# An antibody Fv against an Acinetobacter DUF2846 protein

The starting design was an antibody Fv set against the strands and loops of a DUF2846 domain-containing protein from Acinetobacter. Every structure and binding outcome here was a prediction, with no measurement behind it.

Target: MIRSGSLVLLSLLLTACGTPLSTYNKPSNLLFQQKDGNSNQVIHVYRDNKLCLNDDKNRQVCPINFYIDDFKAGTFYINNKANYYLKPDAYVLKVKSCKTECATYVFKLDLNNQLKAPDFKISIDENDKPFITQISTQGVS

Starting design: VH: QVQLVQSGAEVKKPGASVKVSCKASGYNFADYGMHWVRQAPGQGLEWMGYIYAEADLAKYNEKFRGKATMTSDTSASTAYMELSSLRSDDTAVYYCARLSDTDDEFSYWGQGTTVTVSS VL: DIVMTQSPSTLSASVGDRVTITCKASQDIQDRLAWYQQKPGKAPKLLISDADTLQSGVPSRFSGSGSGTEFTLTISSLQPDDFATYFCQQYYSLPLTFGQGTKLEIK

Computed backbone of the complex, before any changes:
Amino acid sequence: MIRSGSLVLLSLLLTACGTPLSTYNKPSNLLFQQKDGNSNQVIHVYRDNKLCLNDDKNRQVCPINFYIDDFKAGTFYINNKANYYLKPDAYVLKVKSCKTECATYVFKLDLNNQLKAPDFKISIDENDKPFITQISTQGVS
Amino acid sequence: QVQLVQSGAEVKKPGASVKVSCKASGYNFADYGMHWVRQAPGQGLEWMGYIYAEADLAKYNEKFRGKATMTSDTSASTAYMELSSLRSDDTAVYYCARLSDTDDEFSYWGQGTTVTVSS
Amino acid sequence: DIVMTQSPSTLSASVGDRVTITCKASQDIQDRLAWYQQKPGKAPKLLISDADTLQSGVPSRFSGSGSGTEFTLTISSLQPDDFATYFCQQYYSLPLTFGQGTKLEIK
């Protein structure tokens, strides 16, 4: 970085940009990130590349909030992914997206009957409504 | 506007049971869990558990497992909590509560239902 | 279980005073902490979420701070309407837990 007055101007420009593009690179507001003896089962969650109407990858006003047992566990922009470490139990998974109005989708997960780490895709339909799909657990496909 | 309206006060004898209701309005009942919080006279607040109607899934604070049973009726937008084998130390105000739309704290509370257990 | 410990348990103060209530968590809860006000015979009212975010309609004399294990609620100039019991609550993990409460009384 070159020093002098240009450095001061660059610093002011960085502080004036409140929402950098790097915001879209990873999910925020994550919970359930600690693996321990009891929370030793993992689920894999990702949002695909489907944008809401009139969004583009550099200006997204339609993030999807992901919830485990009614608690926000992450905010997902397109192509974001996260892993969650859970106890063997039943859970409610929920996704919510608010553009002009809020829409939700609820999925019941029972980890007591899962032998492999399940994968979940979060996406948006043609009406800007969010949904969750369980993808086949891997080992064979 | 979100509203939670609970059933009225109850007076019970030891060994009886009581079922408290919480009728919700102003939102889609199936989209949120309903939480129950107890407050014994002159005491603090204790989280008892929640029920999620669409998934028919209830989770309990272990302290209240076997004491409380949480159910719901989605068609009536109503959550229920039944307390069994009542004892005098079950005397408390029982609140239903819902989390906020965006955060994980309790923004919406019922008015409370006083349950008094006395001989 | 995450234990939430408030101090003081009772606080006597006069109108116009600056008061501070402290809440300590038994483990790191990030900023997943709420503050509630409760008046006799009423349900708790949410004041502050995420340790420092003032809820809509709550007077600006209320503020919160802290992260990790130590948190404070401050009332900058106490008003008659502020005499109540205050609870902190963590929402980092189940079971949800509350502090034991701080009763704020008129001196």

Numbering runs sequentially along each chain. H: and L: mark the binder's heavy and light chains, and target residues have no prefix.

The heavy chain made most of the contacts. H:G33 and H:H35 hydrogen-bonded to D70, H:K59 paired with D69 and D89, and CDR-H2 lay across V92 and V106. The light chain reached N29, L31 and F71.

## The D69–K72 stretch and its neighbours

The first design, H:Y50→N, replaced a CDR-H2 tyrosine that leaned on D69 and hydrogen-bonded to it. Predicted affinity hardly moved, so the start remained the parent sequence, the running best on which each design was built. The asparagine only grazed D69, but a new hydrogen bond from H:Y52 to D70 may have compensated.

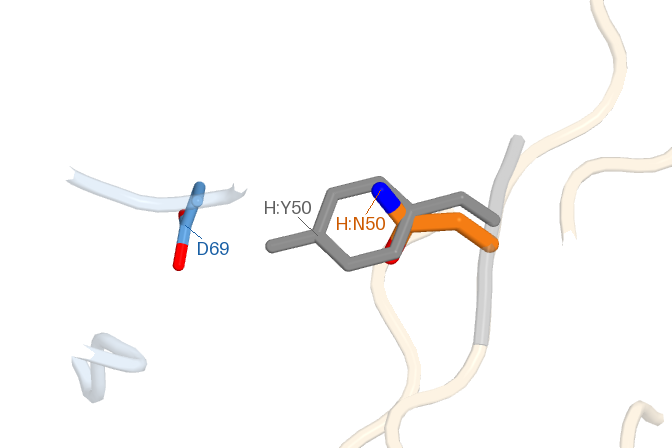
H:Y50→N beside D69, with the old side chain in gray, the new one in orange and the target in blue. Only one of the repeated predictions is pictured each time, with dashes for its possible hydrogen bonds; some don't hold up in repeat predictions, and the text doesn't count them.

Next came H:K59→F + L:R32→M + L:L94→K + L:L96→E. The lysine had bridged D69 and D89, the arginine had met N29 and L31, and both leucines had rested on F71. Computed binding went down sharply, and the design was dropped. It could not be placed reliably on the target. Removing salt bridges while putting charges beside a phenyl ring was a plausible cause, though no mutation could be singled out.

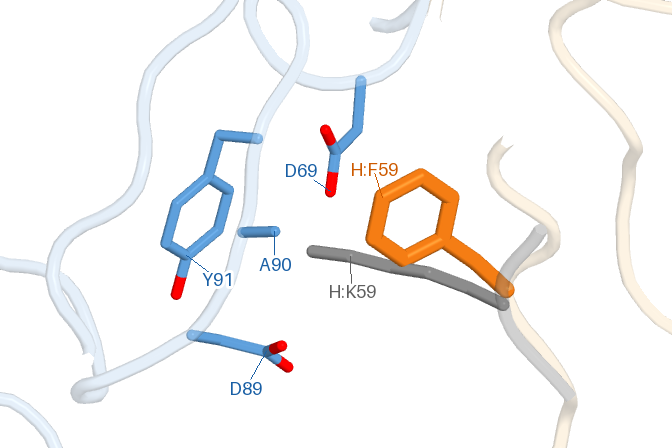
H:K59→F with D69, D89, A90 and Y91.

In CDR-L3, L:Y92→N + L:L94→V shortened side chains that had touched L31 and F71, respectively. Predicted affinity rose, and this became the parent sequence. The asparagine largely let go of L31, while the valine kept F71, now joined by H:H35 and H:Y50. Some CDR-H2 contacts were lost, but the smaller pair perhaps let F71 settle against the heavy chain.

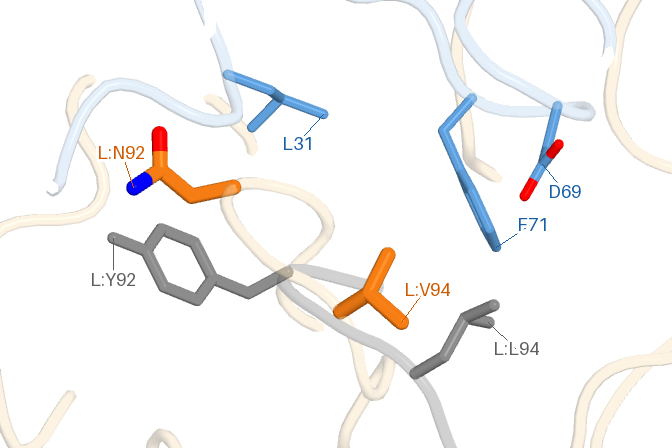
L:Y92→N + L:L94→V near L31, D69 and F71.

H:D104→N neutralized a CDR-H3 residue that lay against F71 and hydrogen-bonded to the K72 backbone. It was predicted to boost binding greatly and was carried forward. The asparagine kept both contacts and also nestled against K72, while the H:T102 backbone gained a hydrogen bond to that lysine. An amide is easier to withdraw from water than a carboxylate, which probably suited a site beside F71 and the acidic D70.

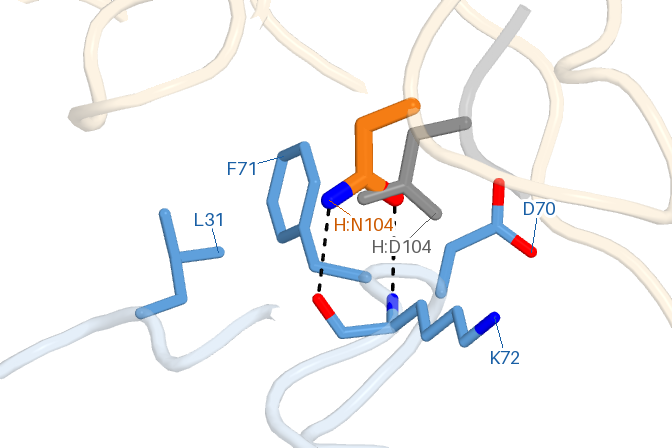
H:D104→N among L31, D70, F71 and K72.

H:Y50→F + H:L57→K + H:K59→N + L:L96→F followed. H:Y50 had met D69 and F71, H:L57 had covered A90 and Y91, H:K59 had paired with D69, and L:L96 had touched F71. Computed binding stayed level, and the parent sequence stood. H:K57 now formed salt bridges with D69 and D89 and bonded to the A90 backbone, apparently taking over the old lysine's job. Both phenylalanines met F71.

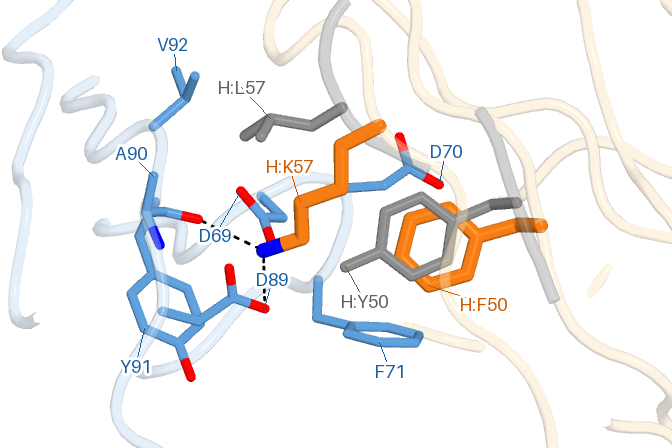
H:Y50→F + H:L57→K with D69, F71, D89 and A90.

## CDR-H1 and the strand face

H:Y32→F took the hydroxyl from a CDR-H1 ring that by then only brushed D70 and K96. It was expected neither to help nor to hurt, and was not kept. The phenylalanine stayed at the fringe of D70, suggesting that the hydroxyl had contributed little in this parent sequence.

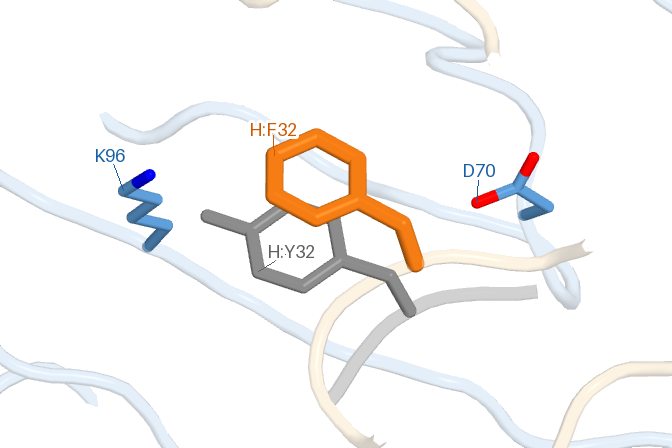
H:Y32→F near D70 and K96.

H:G33→K + H:E54→R changed a glycine whose backbone bonded to D70 and a glutamate that skimmed K108. The result was expected to be a much weaker binder and was discarded. The lysine did form a salt bridge with D70, while the arginine scarcely reached V106. But the binder shifted, H:H35 lost D70 and F71, and H:D31 lost its bond to K94. There was probably too little room for a long side chain at H:33.

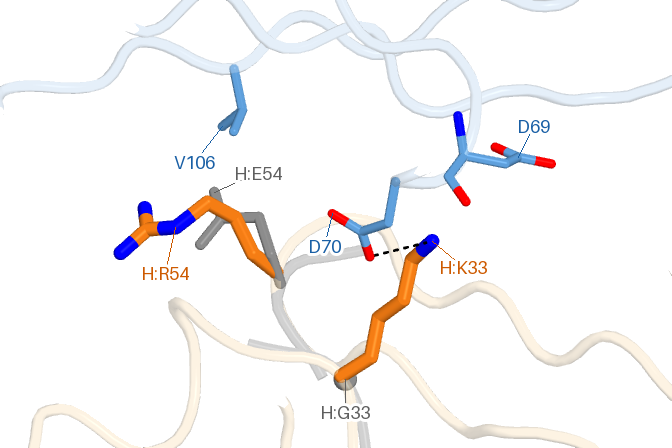
H:G33→K + H:E54→R with D69, D70 and V106, the old binder laid onto the new pose.

H:E54→V alone replaced that same glutamate at the edge of K108. Predicted affinity was about the same, and the glutamate stayed. The valine found V106, but contacts with D89 and L31 slipped elsewhere, possibly cancelling a small hydrophobic gain.

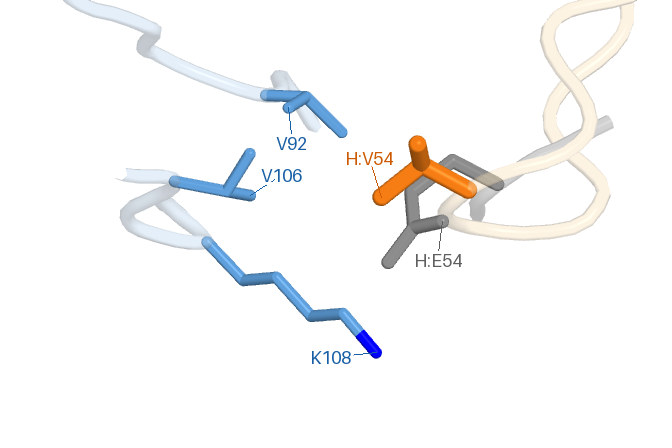
H:E54→V beside V92, V106 and K108.

## Around D70, F71 and K72

H:N104→E + L:L96→Y altered two neighbours of F71, the first also bonded to the K72 backbone. Predicted affinity fell steeply, and neither mutation was kept. The glutamate gained a salt bridge with K72 but gave up the backbone bond and F71. The tyrosine still met F71, though H:H35 no longer did. This fitted a preference for a neutral residue at H:104, but the bulkier tyrosine may have shared the blame.

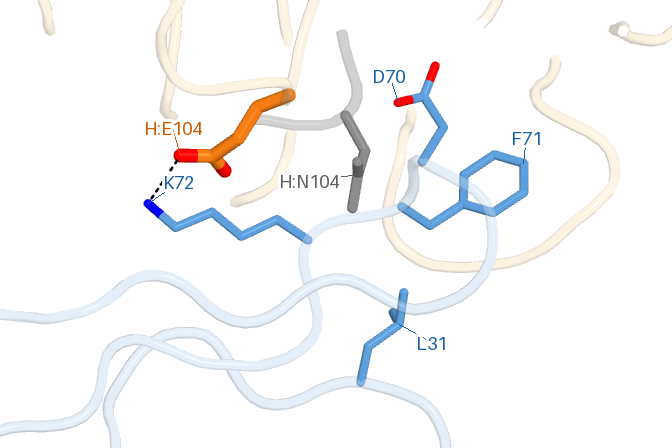
H:N104→E among L31, D70, F71 and K72.

H:Y52→D exchanged a CDR-H2 ring lying over D70 and V92 for a small acid. Computed binding was essentially unchanged, as was the parent sequence. The aspartate held V92 and paired with K94, while the H:D31 backbone lost its bond to K94. One interaction seemed to have been traded for another.

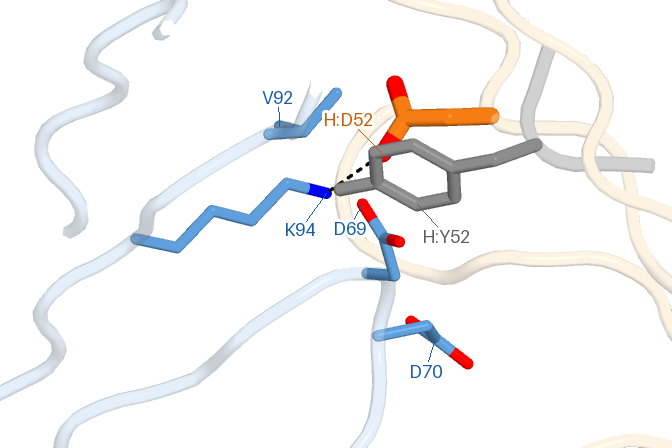
H:Y52→D with D69, D70, V92 and K94.

In CDR-H3, H:L99→K put a positive charge where leucine had pressed against D70 and F71. It was predicted to diminish binding and was set aside. The lysine touched both residues but made no salt bridge with D70, so it likely paid for partly burying a charge and got little back.

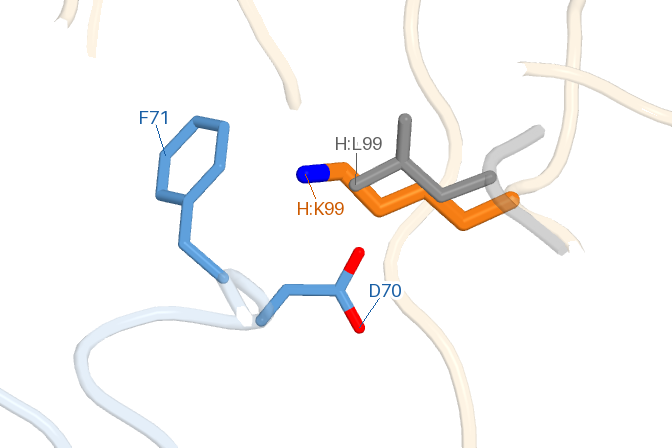
H:L99→K against D70 and F71.

## The rim, from N29 to K108

H:A30→L + H:E105→T + L:R32→K + L:L96→P spanned both chains. Neither heavy-chain residue had held a lasting contact, whereas L:R32 had rested on N29 and L:L96 on F71. Computed binding went up, making this the new parent sequence. L:K32 hydrogen-bonded to N29, the proline kept F71, and the new heavy-chain residues still did not engage the target. Elsewhere, H:D31 bonded to T104 and H:Y32 to K96. Better seating of CDR-H1 may have mattered, but the credit belonged to the group.

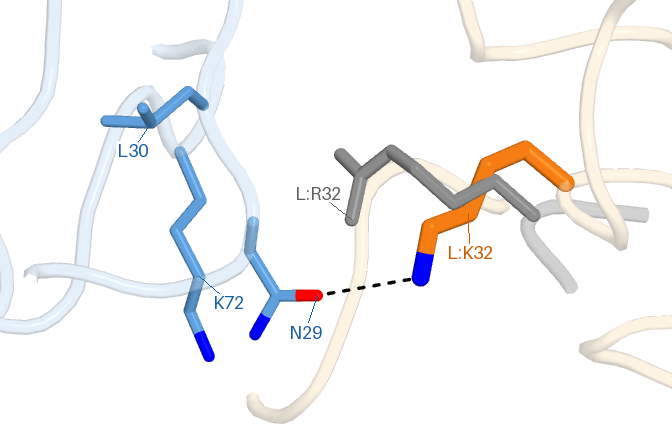
L:R32→K near N29, L30 and K72.

H:Y52→D + H:A55→F redistributed bulk within CDR-H2. The tyrosine had covered D70, V92, K94 and V106, and the alanine had met V92 and K108. Predicted affinity held steady, and the pair was not adopted. The aspartate retained only V92, while the phenylalanine spread across V92, V106, F107 and K108, perhaps making up the difference.

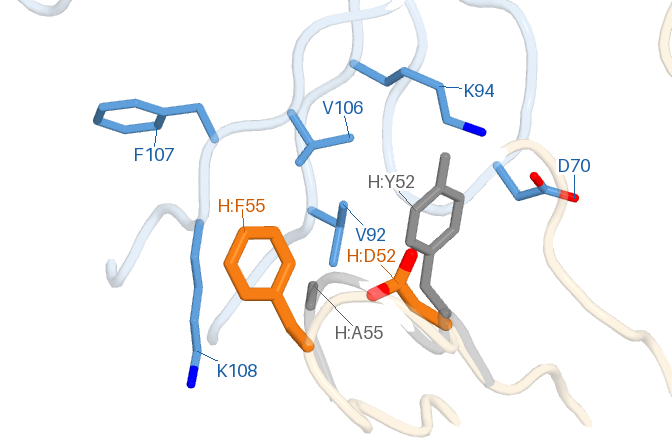
H:Y52→D + H:A55→F with V92, K94, V106, F107 and K108.

H:D101→Y + L:V94→M replaced the CDR-H3 salt-bridge partner of K96 and a valine touching F32 and F71. The pair was expected to hurt binding badly and was rejected. The methionine kept the valine's contacts, but the tyrosine found no stable partner, and CDR-H1 lost its hydrogen bonds to T104 and K96. Losing the hold on K96 was the likelier cause, although neither mutation was tested alone.

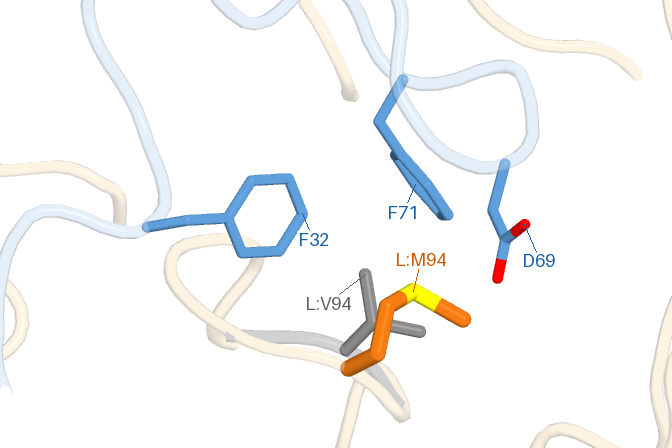
L:V94→M with F32, D69 and F71, the old binder laid onto the new pose.

In H:Y52→D + H:E54→V + H:A55→V + L:K32→R, the old heavy-chain residues had together covered D70, V92, K94, V106 and K108, and the lysine had bonded to N29. Computed binding showed no clear change, so the parent sequence remained. The new CDR-H2 residues still reached V92, V106 and K108, and the arginine bonded to the L30 backbone. H:D101 lost its salt bridge with K96, which suggested that this bridge alone did not explain the previous design's fall.

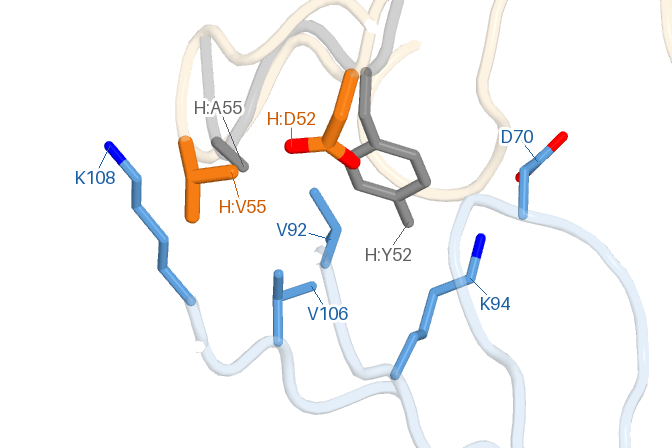
H:Y52→D + H:A55→V with D70, V92, K94, V106 and K108.

H:A55→V enlarged an alanine that touched V92 and K108 and bonded to the latter through its backbone. Predicted affinity was much as before, and the alanine was retained. The valine kept only V92, so the K108 contacts appeared dispensable.

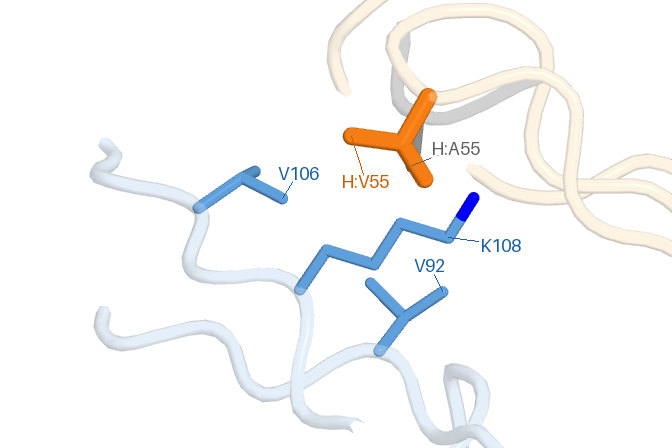
H:A55→V beside V92, V106 and K108.

## The whole interface

The best design carried H:A30→L + H:D104→N + H:E105→T + L:R32→K + L:Y92→N + L:L94→V + L:L96→P. It was expected to be a far stronger binder than the start, and its interface was modelled with confidence.

Final design: VH: QVQLVQSGAEVKKPGASVKVSCKASGYNFLDYGMHWVRQAPGQGLEWMGYIYAEADLAKYNEKFRGKATMTSDTSASTAYMELSSLRSDDTAVYYCARLSDTDNTFSYWGQGTTVTVSS VL: DIVMTQSPSTLSASVGDRVTITCKASQDIQDKLAWYQQKPGKAPKLLISDADTLQSGVPSRFSGSGSGTEFTLTISSLQPDDFATYFCQQYNSVPPTFGQGTKLEIK

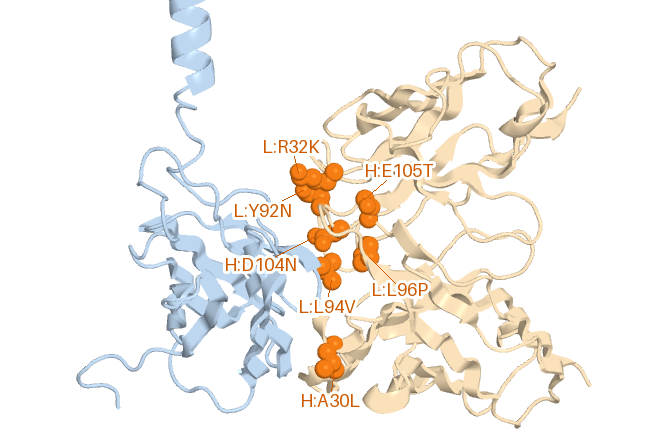
The final complex, with the target in pale blue, the binder in pale orange and side chains that differ from the start as orange spheres.

The predictions favored an uncharged surround for F71, built from H:H35, H:W47, H:L99, H:N104, L:V94 and L:P96. The clearest single lesson was the neutral amide at H:104, bonded to the K72 backbone. Compact residues at L:92, L:94 and L:96, and lysine at L:32 facing N29, were also favored, though only within combinations.

Around that core, the favored designs held D70 with glycine at H:33 and histidine at H:35. They offered D69 and D89 a lysine from H:59, with H:57 an apparent alternative, and met K94, K96 and T104 with the polar H:D31, H:Y32 and H:D101. Positions H:50, H:52, H:54 and H:55 were more forgiving, accepting several replacements without predicted gain.

The predictions argued against lysine at H:99 and an acid at H:104. Less directly, they disfavored charges at L:94 and L:96 and bulk at H:33 or H:101. A nearby opposite charge was not reason enough for a mutation: designs that gained a salt bridge while disturbing the fit around D70 and F71 were computed to bind much more weakly.